VHH nanobody variants against an archaeal HTH cro/C1-type domain protein

The target is the HTH cro/C1-type domain-containing protein from a Thermoprotei archaeon.

Target sequence: MVRTRCELATKYVIPAVRALVASILVSKYGLTQVEAAKKMGTTQAAISYYLNSKRGFKAITILKKNREILKDIEDFTEAIYRENLSEEELAGALCRICRKIRDISEFKIY

Starting nanobody, the first parent: DVQLQESGGGLVQAGGSLRLSCAASGSILSFHKMGWWRQAPGKEREFVARITGRVVIALADSVKGRFTISIDSAENTLALQMNRLKPEDTAVYYCFAQNEREYWGQGTQVTVSS

Modelled complex:
């Protein structure tokens, strides 16, 4: 059930959120991309790919314009940095954030 | 020194609702982890829900879809909205907060009758 609701967002929203989280872990908290990927339960290659693509850059820019979403991503990132979240905790919080993002106009069609 | 004080507990019939609040003496936004735990008689303390800032990090499977955790920064409180209560939800509910140290409230009793 949870996987089904996130499948439509997988191509666009989830990678963008992960990329922004990784960017904050690196820039604000001083982690390498490898360390950030490990904390996030993903691969460095996936993060690097999204950060270096035009699609990734555009998606991150859209997320940063929405203050409520940006604040949620910042809070999620702080939890990731300060704690060792389980895979279930990471997936659940990410899914809840992605549901909010799907409702903003720039992402509704995706 | 931070003090946590729960309120809103009481007796309710099965199917009913209660809203618990936890007031903090310091800024609630200074904690990187906050949540609710509960303890039924004769059982170990059990996780209920956890939040960082406004982001819900975890909910116990037994309360998913029925309980909602939230923070009201203007009132400096942590809340737990409990809907569709069951007798199994009967417990003392404890507010938890953490920064460099862990803080616990004294607990508030919730009793759900059939």
């Amino acid at each position: 059930m949870v996987r089904t609701r996130c499948e439509l967002a997988t191509k666009y929203v989830i990678p963008a959120v992960r990329a922004l989280v990784a960017s904050i872990l690196v820039s604000k908290y001083g982690l390498t991309q490898v360390e950030a990927a490990k904390k996030m339960g993903t691969t460095q290659a996936a993060i690097s790919y999204y950060l270096n693509s035009k699609r990734g850059f555009k998606a991150i820019t859209i997320l940063k314009k929405n203050r409520e979403i940006l604040k949620d991503i910042e809070d999620f990132t702080e939890a990731i940095y300060r704690e060792n979240l389980s895979e279930e905790e990471l997936a659940g919080a990410l899914c809840r954030i992605c549901r909010k993002i799907r409702d903003i106009s720039e992402f509704k069609i995706y | 020194d931070v003090q946590l004080q729960e309120s809103g507990g009481g007796l309710v019939q099965a199917g009913g609702s209660l809203r618990l609040s936890c007031a903090a003496s310091g800024s609630i936004l200074s904690f990187h982890k906050m949540g609710w735990w509960r303890q039924a008689p004769g059982k170990e303390r059990e996780f209920v829900a956890r939040i960082t800032g406004r982001v819900v990090i975890a909910l116990a499977d037994s309360v998913k879809g029925r309980f909602t955790i939230s923070i009201d920064s203007a009132e400096n409180t942590l809340a737990l909205q409990m809907n569709r209560l069951k007798p199994e939800d009967t417990a003392v509910y404890y507010c938890f907060a953490q920064n460099e140290r862990e803080y616990w409230g004294q607990g508030t009793q919730v009793t759900v009758s059939s």

All the structures and binding outcomes below were computed; none was measured in an experiment.

1. The first variant carried one substitution in CDR2, Arg54 to Leu. Predicted binding was much weaker, so the starting design remained the parent. In the parent, the backbone of binder Arg54 hydrogen-bonded to target Asp75. The Leu variant had no reliable modelled placement, so its contacts can't be compared. One plausible factor is the loss of a positive charge beside an acidic target residue.

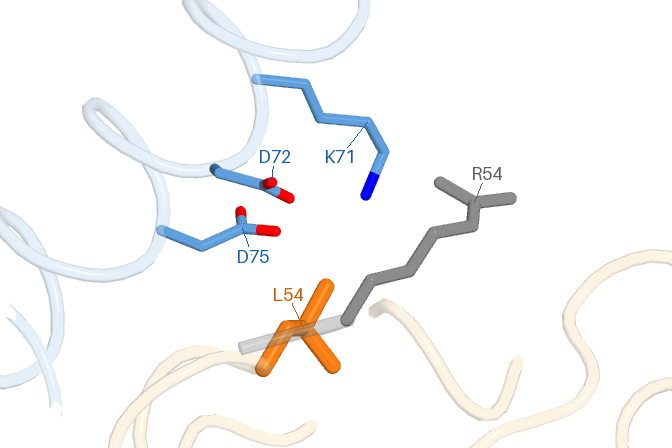
Close-up of Arg54 to Leu in the binder, with the old side chain in gray, the new one in orange and target residues Lys71, Asp72 and Asp75 in blue. Dashes in these pictures mark polar contacts in a single prediction; only those that persist from model to model count as bonds in the text.

2. Next came Thr52 to Pro, also in CDR2. It was strongly disfavored by the calculation, and the parent was kept. Binder Thr52 had rested against target Ala79. With Pro there, the model gave no trustworthy pose, so the contacts leave the cause open.

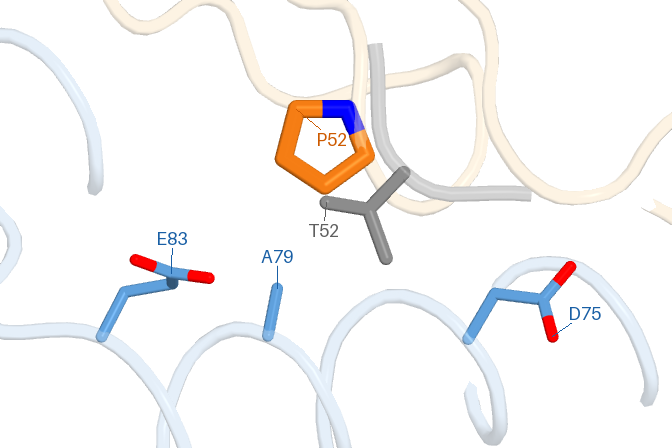
Close-up of Thr52 to Pro in the binder, with target residues Asp75, Ala79 and Glu83.

3. This variant combined His32 to Tyr in CDR1 with Ala58 to Lys in CDR2. It was predicted to bind far better, and became the new parent. His32 had touched only target Arg82; Tyr32 lay against Glu78, Arg82 and Glu83 and hydrogen-bonded to Glu83. Lys58, like Ala58 before it, made only marginal contact, near Glu89. Elsewhere, binder Arg54 gained salt bridges with Asp72 and Asp75, while Arg50 lost its salt bridge with Glu83 and Thr52 its contact with Ala79. The larger, aromatic Tyr probably helped, but the pair was tested together, so the gain can't be divided.

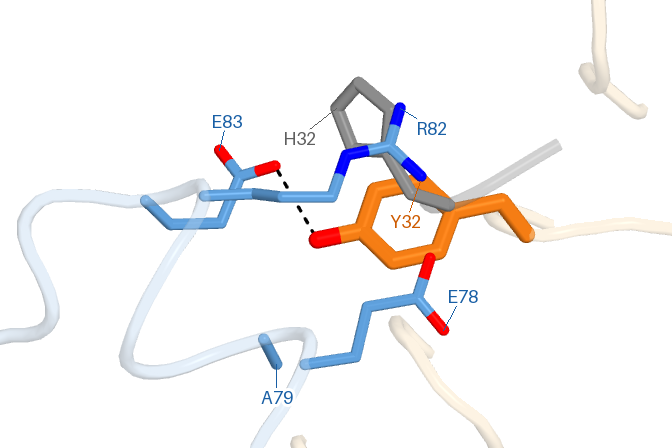
Close-up of His32 to Tyr in the binder, with target residues Glu78, Ala79, Arg82 and Glu83.

4. Ile57 to Pro was a single CDR2 substitution. Computed binding went down sharply, and the parent was unchanged. Pro57 still touched target Arg96, as Ile57 had. The losses were elsewhere: Tyr32 left Glu78, Lys33 lost its salt bridge with Glu83, and the backbone of Val55 lost its hydrogen bond to Arg96. New contacts from Val55 to Asp75 and Val56 to Ala93 evidently did not make up for them.

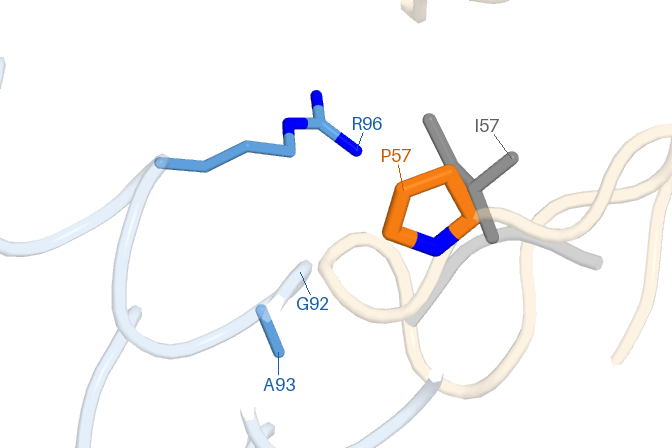
Close-up of Ile57 to Pro in the binder, with target residues Gly92, Ala93 and Arg96.

5. Val56 to Tyr placed a large aromatic side chain in CDR2. The predicted effect was strongly negative, and the variant was not carried forward. Val56 had nestled against target Phe76, Leu85 and Glu89. No dependable pose was found for Tyr56; its bulk may simply have been too much for a site that held Val.

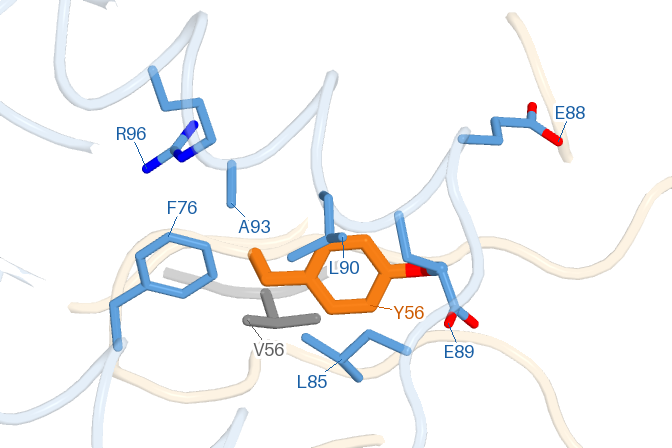
Close-up of Val56 to Tyr in the binder, with target residues Phe76, Leu85, Glu88, Glu89, Leu90, Ala93 and Arg96.

6. Two CDR2 substitutions were made together, Val55 to Tyr and Ile57 to Glu. The variant was predicted to bind far worse, leaving the parent in place. On paper the new side chains looked busy: Tyr55 hydrogen-bonded to target Asp72 and touched Ala93, Arg96 and Ile97, while Glu57 formed a salt bridge with Arg96. But binder Arg50 and Lys64 lost their salt bridges with Glu89 and Glu88. Those lost charge pairs may have outweighed the gains, though the two substitutions can't be judged separately.

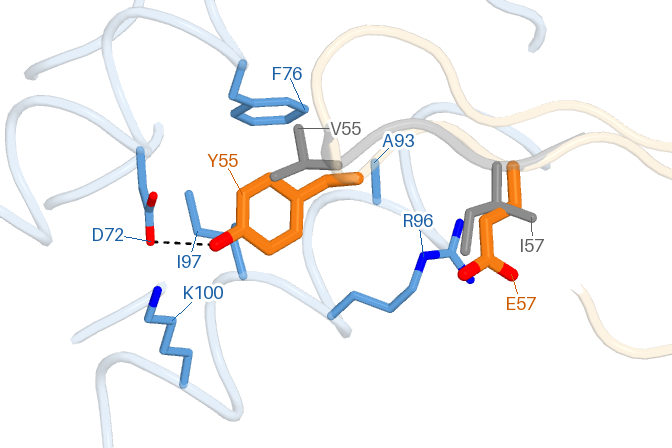
Close-up of Val55 to Tyr and Ile57 to Glu in the binder, with target residues Asp72, Phe76, Ala93, Arg96, Ile97 and Lys100.

7. Another CDR2 pair followed, Val55 to Thr and Val56 to Ile. Predicted binding was much weaker, and the parent stood. Ile56 kept all of Val56's contacts, with target Phe76, Leu85 and Glu89. Thr55 kept Asp72 and the backbone hydrogen bond to Arg96, but exchanged Phe76 for Ala93 and Ile97. The salt bridges from Arg50 to Glu89 and Lys64 to Glu88 disappeared here too, which may account for part of the drop. Neither substitution can be singled out.

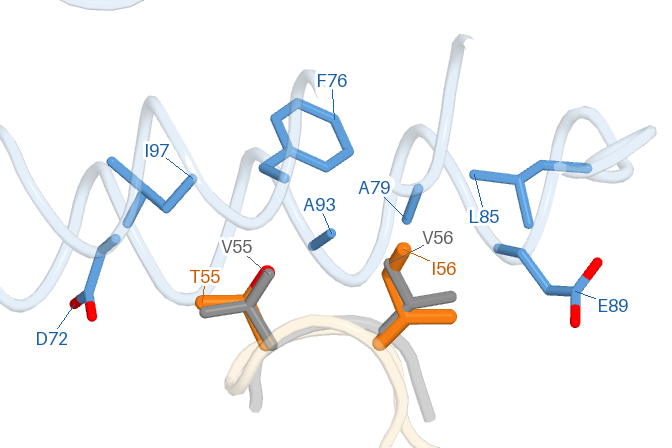
Close-up of Val55 to Thr and Val56 to Ile in the binder, with target residues Asp72, Phe76, Ala79, Leu85, Glu89, Ala93 and Ile97.

8. Tyr32 to Glu changed the CDR1 residue to an acidic one. It was heavily disfavored by the calculation, so the parent did not change. Tyr32 had touched target Glu78, Arg82 and Glu83, with a hydrogen bond to Glu83. The Glu variant gave no reliable pose, but a negative charge near two target glutamates would be expected to repel them.

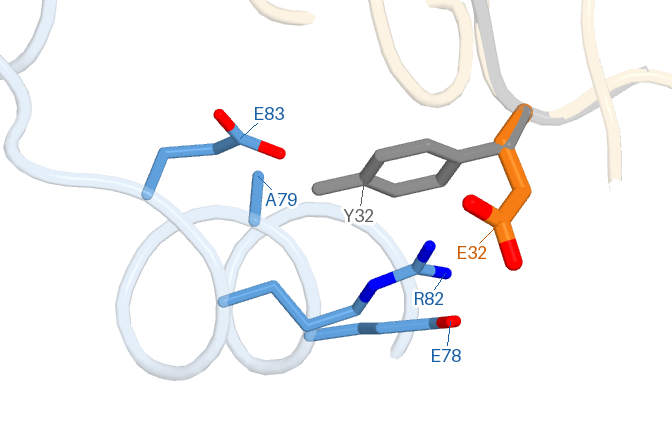
Close-up of Tyr32 to Glu in the binder, with the variant laid onto the earlier design's pose and target residues Glu78, Ala79, Arg82 and Glu83.

9. Tyr32 to Lys tried the opposite charge at the same position. It too was predicted to bind worse, though the drop was less severe, and the parent was retained. Lys32 made a salt bridge with target Glu78 but gave up Tyr32's contacts with Arg82 and Glu83. Arg50 switched its salt bridge from Glu89 to Glu83, and Arg54 lost the one with Asp75. Favorable charge alone apparently did not replace what the aromatic side chain had offered.

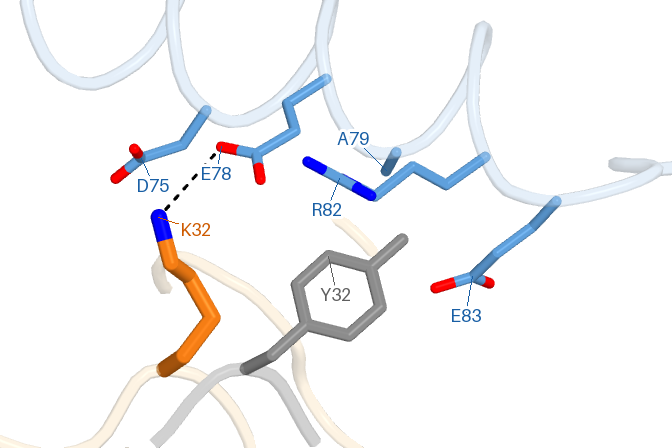
Close-up of Tyr32 to Lys in the binder, with target residues Asp75, Glu78, Ala79, Arg82 and Glu83.

10. Thr52 to Ile was a single substitution in CDR2. Computed binding went up, and this variant became the parent. Thr52 had only grazed target Ala79 and Glu83, whereas Ile52 lay firmly against both. Arg54 exchanged its salt bridge with Asp75 for one with Glu68, although this brought it near the like-charged Lys100. The larger, more hydrophobic Ile probably suited the surface around Ala79 better.

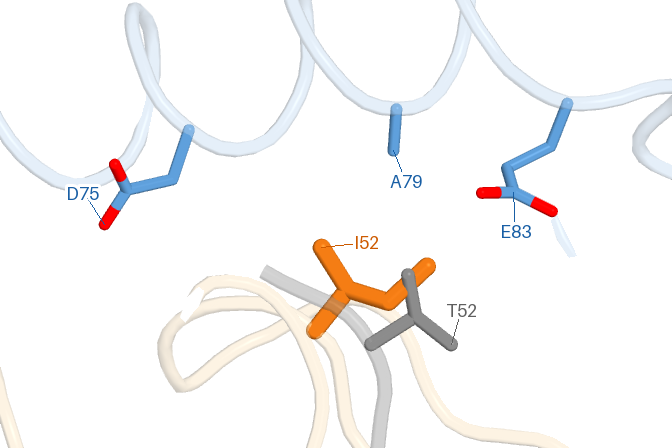
Close-up of Thr52 to Ile in the binder, with target residues Asp75, Ala79 and Glu83.

11. Two neighboring CDR1 substitutions came together, Tyr32 to Lys and Lys33 to Tyr. Predicted binding fell a long way, and the parent remained. Lys32 again formed a salt bridge with target Glu78, and Tyr33 hydrogen-bonded to Glu83 where Lys33 had made a salt bridge. Lys58 gained a salt bridge with Glu89, but Arg50 lost its own there, Arg54 lost Glu68, and Ile52 left Ala79. Swapping the two side chain types evidently did not preserve the interface; how much each contributed is unknown.

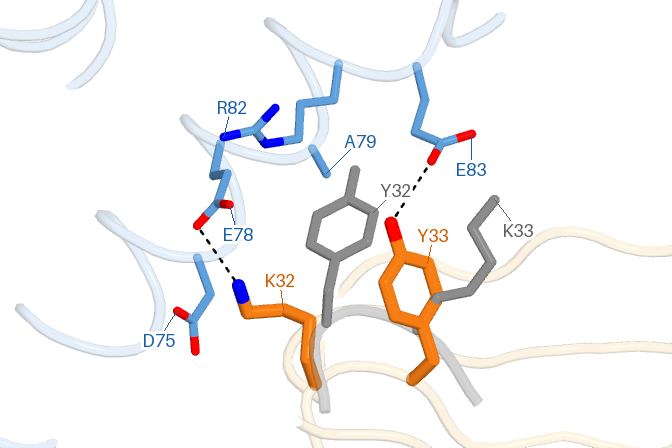
Close-up of Tyr32 to Lys and Lys33 to Tyr in the binder, with target residues Asp75, Glu78, Ala79, Arg82 and Glu83.

12. Leu29 to Phe enlarged a hydrophobic side chain in CDR1. The calculation saw essentially no change, and the parent was kept. Neither Leu29 nor Phe29 held any steady contact with the target, which fits the flat result.

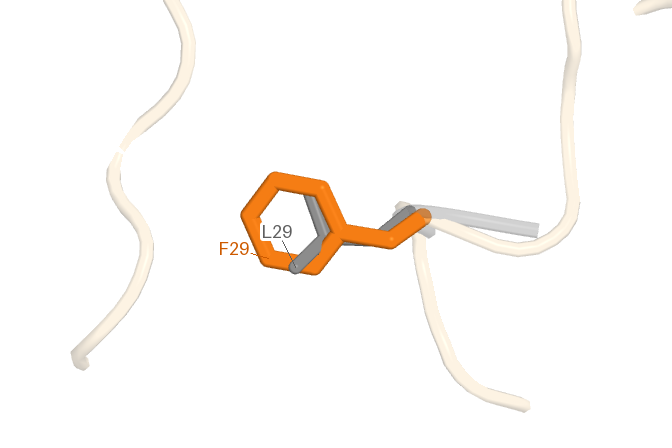
Close-up of Leu29 to Phe in the binder, where no target residue is close enough to be drawn.

13. Arg50 to Val removed a positive charge from CDR2. The variant was predicted to bind worse and was not adopted. Arg50 had formed a salt bridge with target Glu89; Val50 had no steady contact. Lys58 picked up a salt bridge with Glu89, but Arg54 lost the one with Glu68. An uncharged side chain cannot pair with Glu89, and the replacement from Lys58 seems not to have been enough.

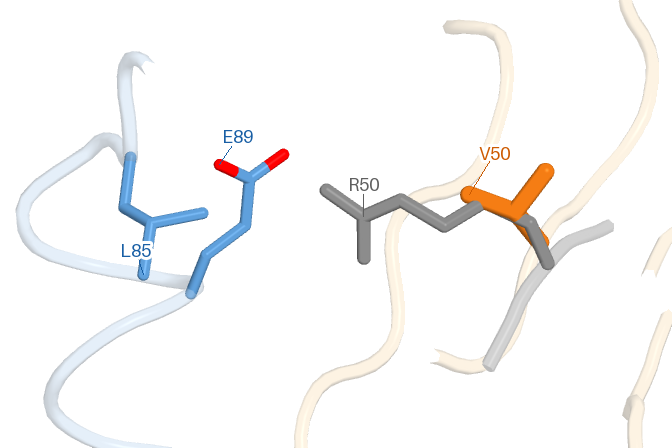
Close-up of Arg50 to Val in the binder, with target residues Leu85 and Glu89.

14. Ile52 to His put a polar ring at the CDR2 position. The predicted effect was strongly negative, and the parent held. His52 touched target Glu78 and Ala79 and hydrogen-bonded to Glu83, yet Tyr32 lost its contacts with both glutamates, including its hydrogen bond. His52 may therefore have gained contacts largely at Tyr32's expense.

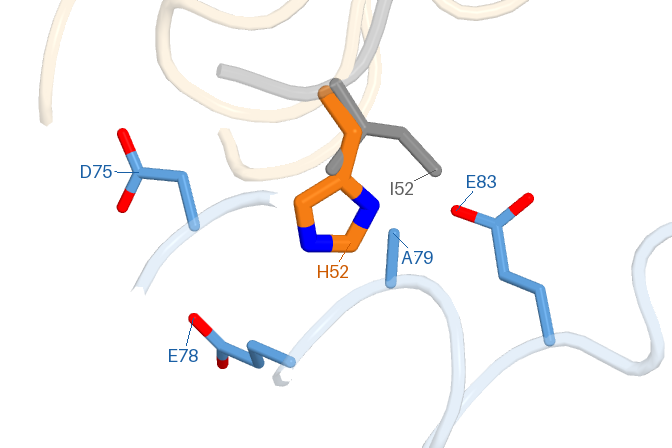
Close-up of Ile52 to His in the binder, with target residues Asp75, Glu78, Ala79 and Glu83.

15. Arg54 to His was the next CDR2 substitution. Predicted binding was weaker, so the parent stayed as it was. Arg54's salt bridge with target Glu68 was replaced by a hydrogen bond from His54 to Asp75. The variant also escaped the nearby positive charge of Lys100, but Val55 lost contact with Arg96 and Ile97. His is smaller and usually carries less positive charge than Arg, which may explain the poorer match to this acidic area.

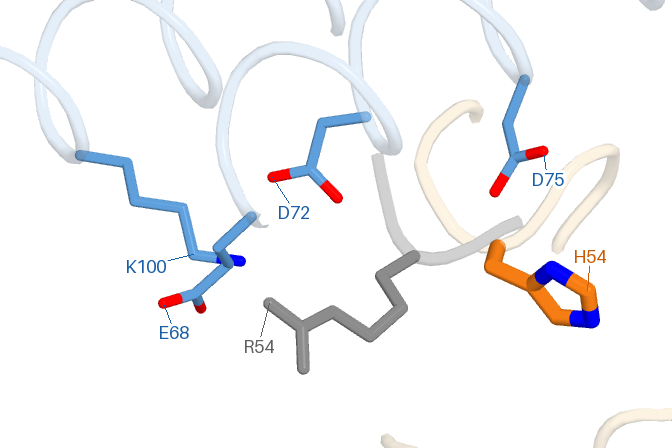
Close-up of Arg54 to His in the binder, with target residues Glu68, Asp72, Asp75 and Lys100.

16. Tyr32 to Trp kept an aromatic side chain in CDR1 but made it bulkier. It was strongly disfavored by the calculation, and the parent was not replaced. Trp32 still touched target Glu78 and Arg82, added Ala79, and kept a hydrogen bond to Glu83. However, Ile52 lost Ala79 and Arg54 lost its salt bridge with Glu68. The extra size may have crowded out Ile52.

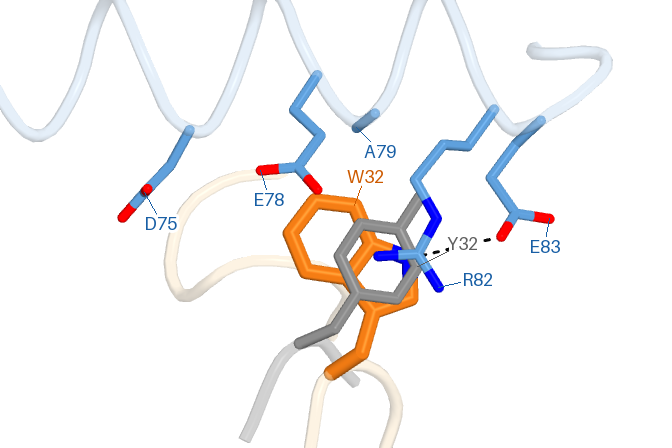
Close-up of Tyr32 to Trp in the binder, with target residues Asp75, Glu78, Ala79, Arg82 and Glu83.

17. Val56 to Asn and Ile57 to Leu were made together in CDR2. Computed binding went down, and the parent was unchanged. Val56 had touched target Phe76, Ala79 and Leu85; Asn56 kept only Phe76. Leu57 still met Arg96, as Ile57 had. Polar Asn is probably a poor fit for that hydrophobic group, although the pairing leaves some doubt.

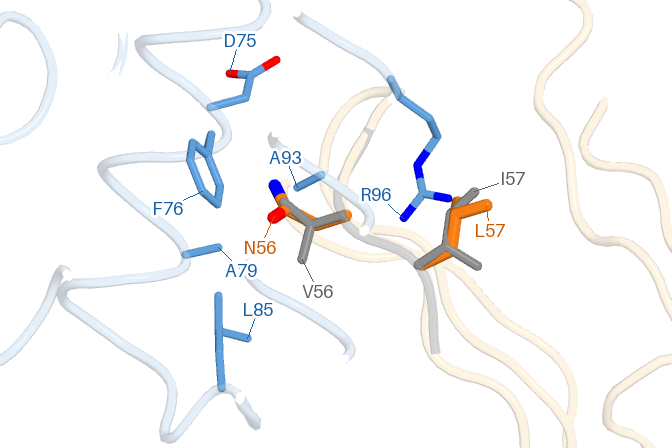
Close-up of Val56 to Asn and Ile57 to Leu in the binder, with target residues Asp75, Phe76, Ala79, Leu85, Ala93 and Arg96.

18. Val55 to Leu and Ile57 to Val formed another CDR2 pair. Predicted binding was about the same, so the parent was not replaced. Leu55 kept Val55's contacts with target Asp72, Arg96 and Ile97, including the backbone hydrogen bond to Arg96, and added Phe76 and Ala93. Val57 still touched Arg96. The extra contacts brought no clear predicted benefit, and opposing effects could be hidden in the pair.

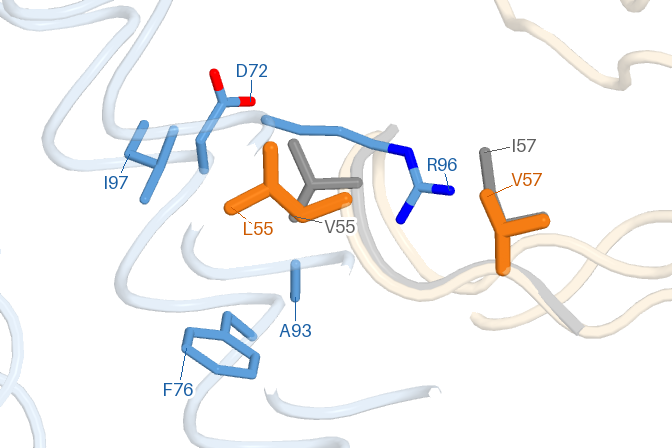
Close-up of Val55 to Leu and Ile57 to Val in the binder, with target residues Asp72, Phe76, Ala93, Arg96 and Ile97.

The best design overall was the variant from paragraph 10, which carries His32 to Tyr, Ala58 to Lys and Thr52 to Ile, and is predicted to bind far better than the starting nanobody.

Final nanobody: DVQLQESGGGLVQAGGSLRLSCAASGSILSFYKMGWWRQAPGKEREFVARIIGRVVIKLADSVKGRFTISIDSAENTLALQMNRLKPEDTAVYYCFAQNEREYWGQGTQVTVSS

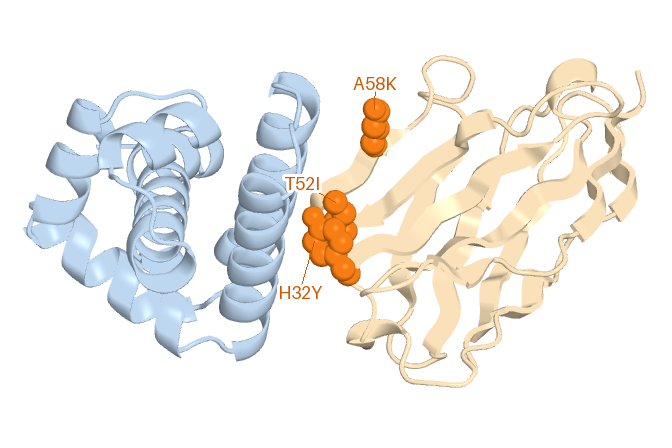
The whole final complex, with the target in pale blue, the binder in pale orange and the side chains that differ from the start as orange spheres.

What this target wants from a binder, as far as the predictions go, is a positively charged rim around a compact hydrophobic center. At position 32 they favor Tyr, which touches target Glu78, Arg82 and Glu83; Glu, Lys and Trp all did worse, so neither charge nor added bulk was a substitute. At 52 they favor Ile against Ala79 and Glu83, over Thr, His and Pro.

Arg is favored at 50, facing Glu89, and at 54, near Glu68, Asp72 and Asp75. Lys33 and Lys64 pair with Glu83 and Glu88, but Lys33 was replaced only alongside Tyr32, and Lys64 was never varied. The value of Lys58 is likewise unsettled, since it arrived together with Tyr32.

Position 56 sits by Phe76, Ala79 and Leu85 and seems to want a compact hydrophobic residue such as Val. Tyr did badly there by itself, while Ile and Asn did badly only in pairs. Positions 55 and 57 appear to accept modest hydrophobic changes, judging by the Leu55 and Val57 pair, but Pro57 was clearly disfavored. The main things to avoid are acidic side chains facing the target's glutamates, the loss of Arg50 or Arg54, and substitutions that gain local contacts while disturbing their neighbors.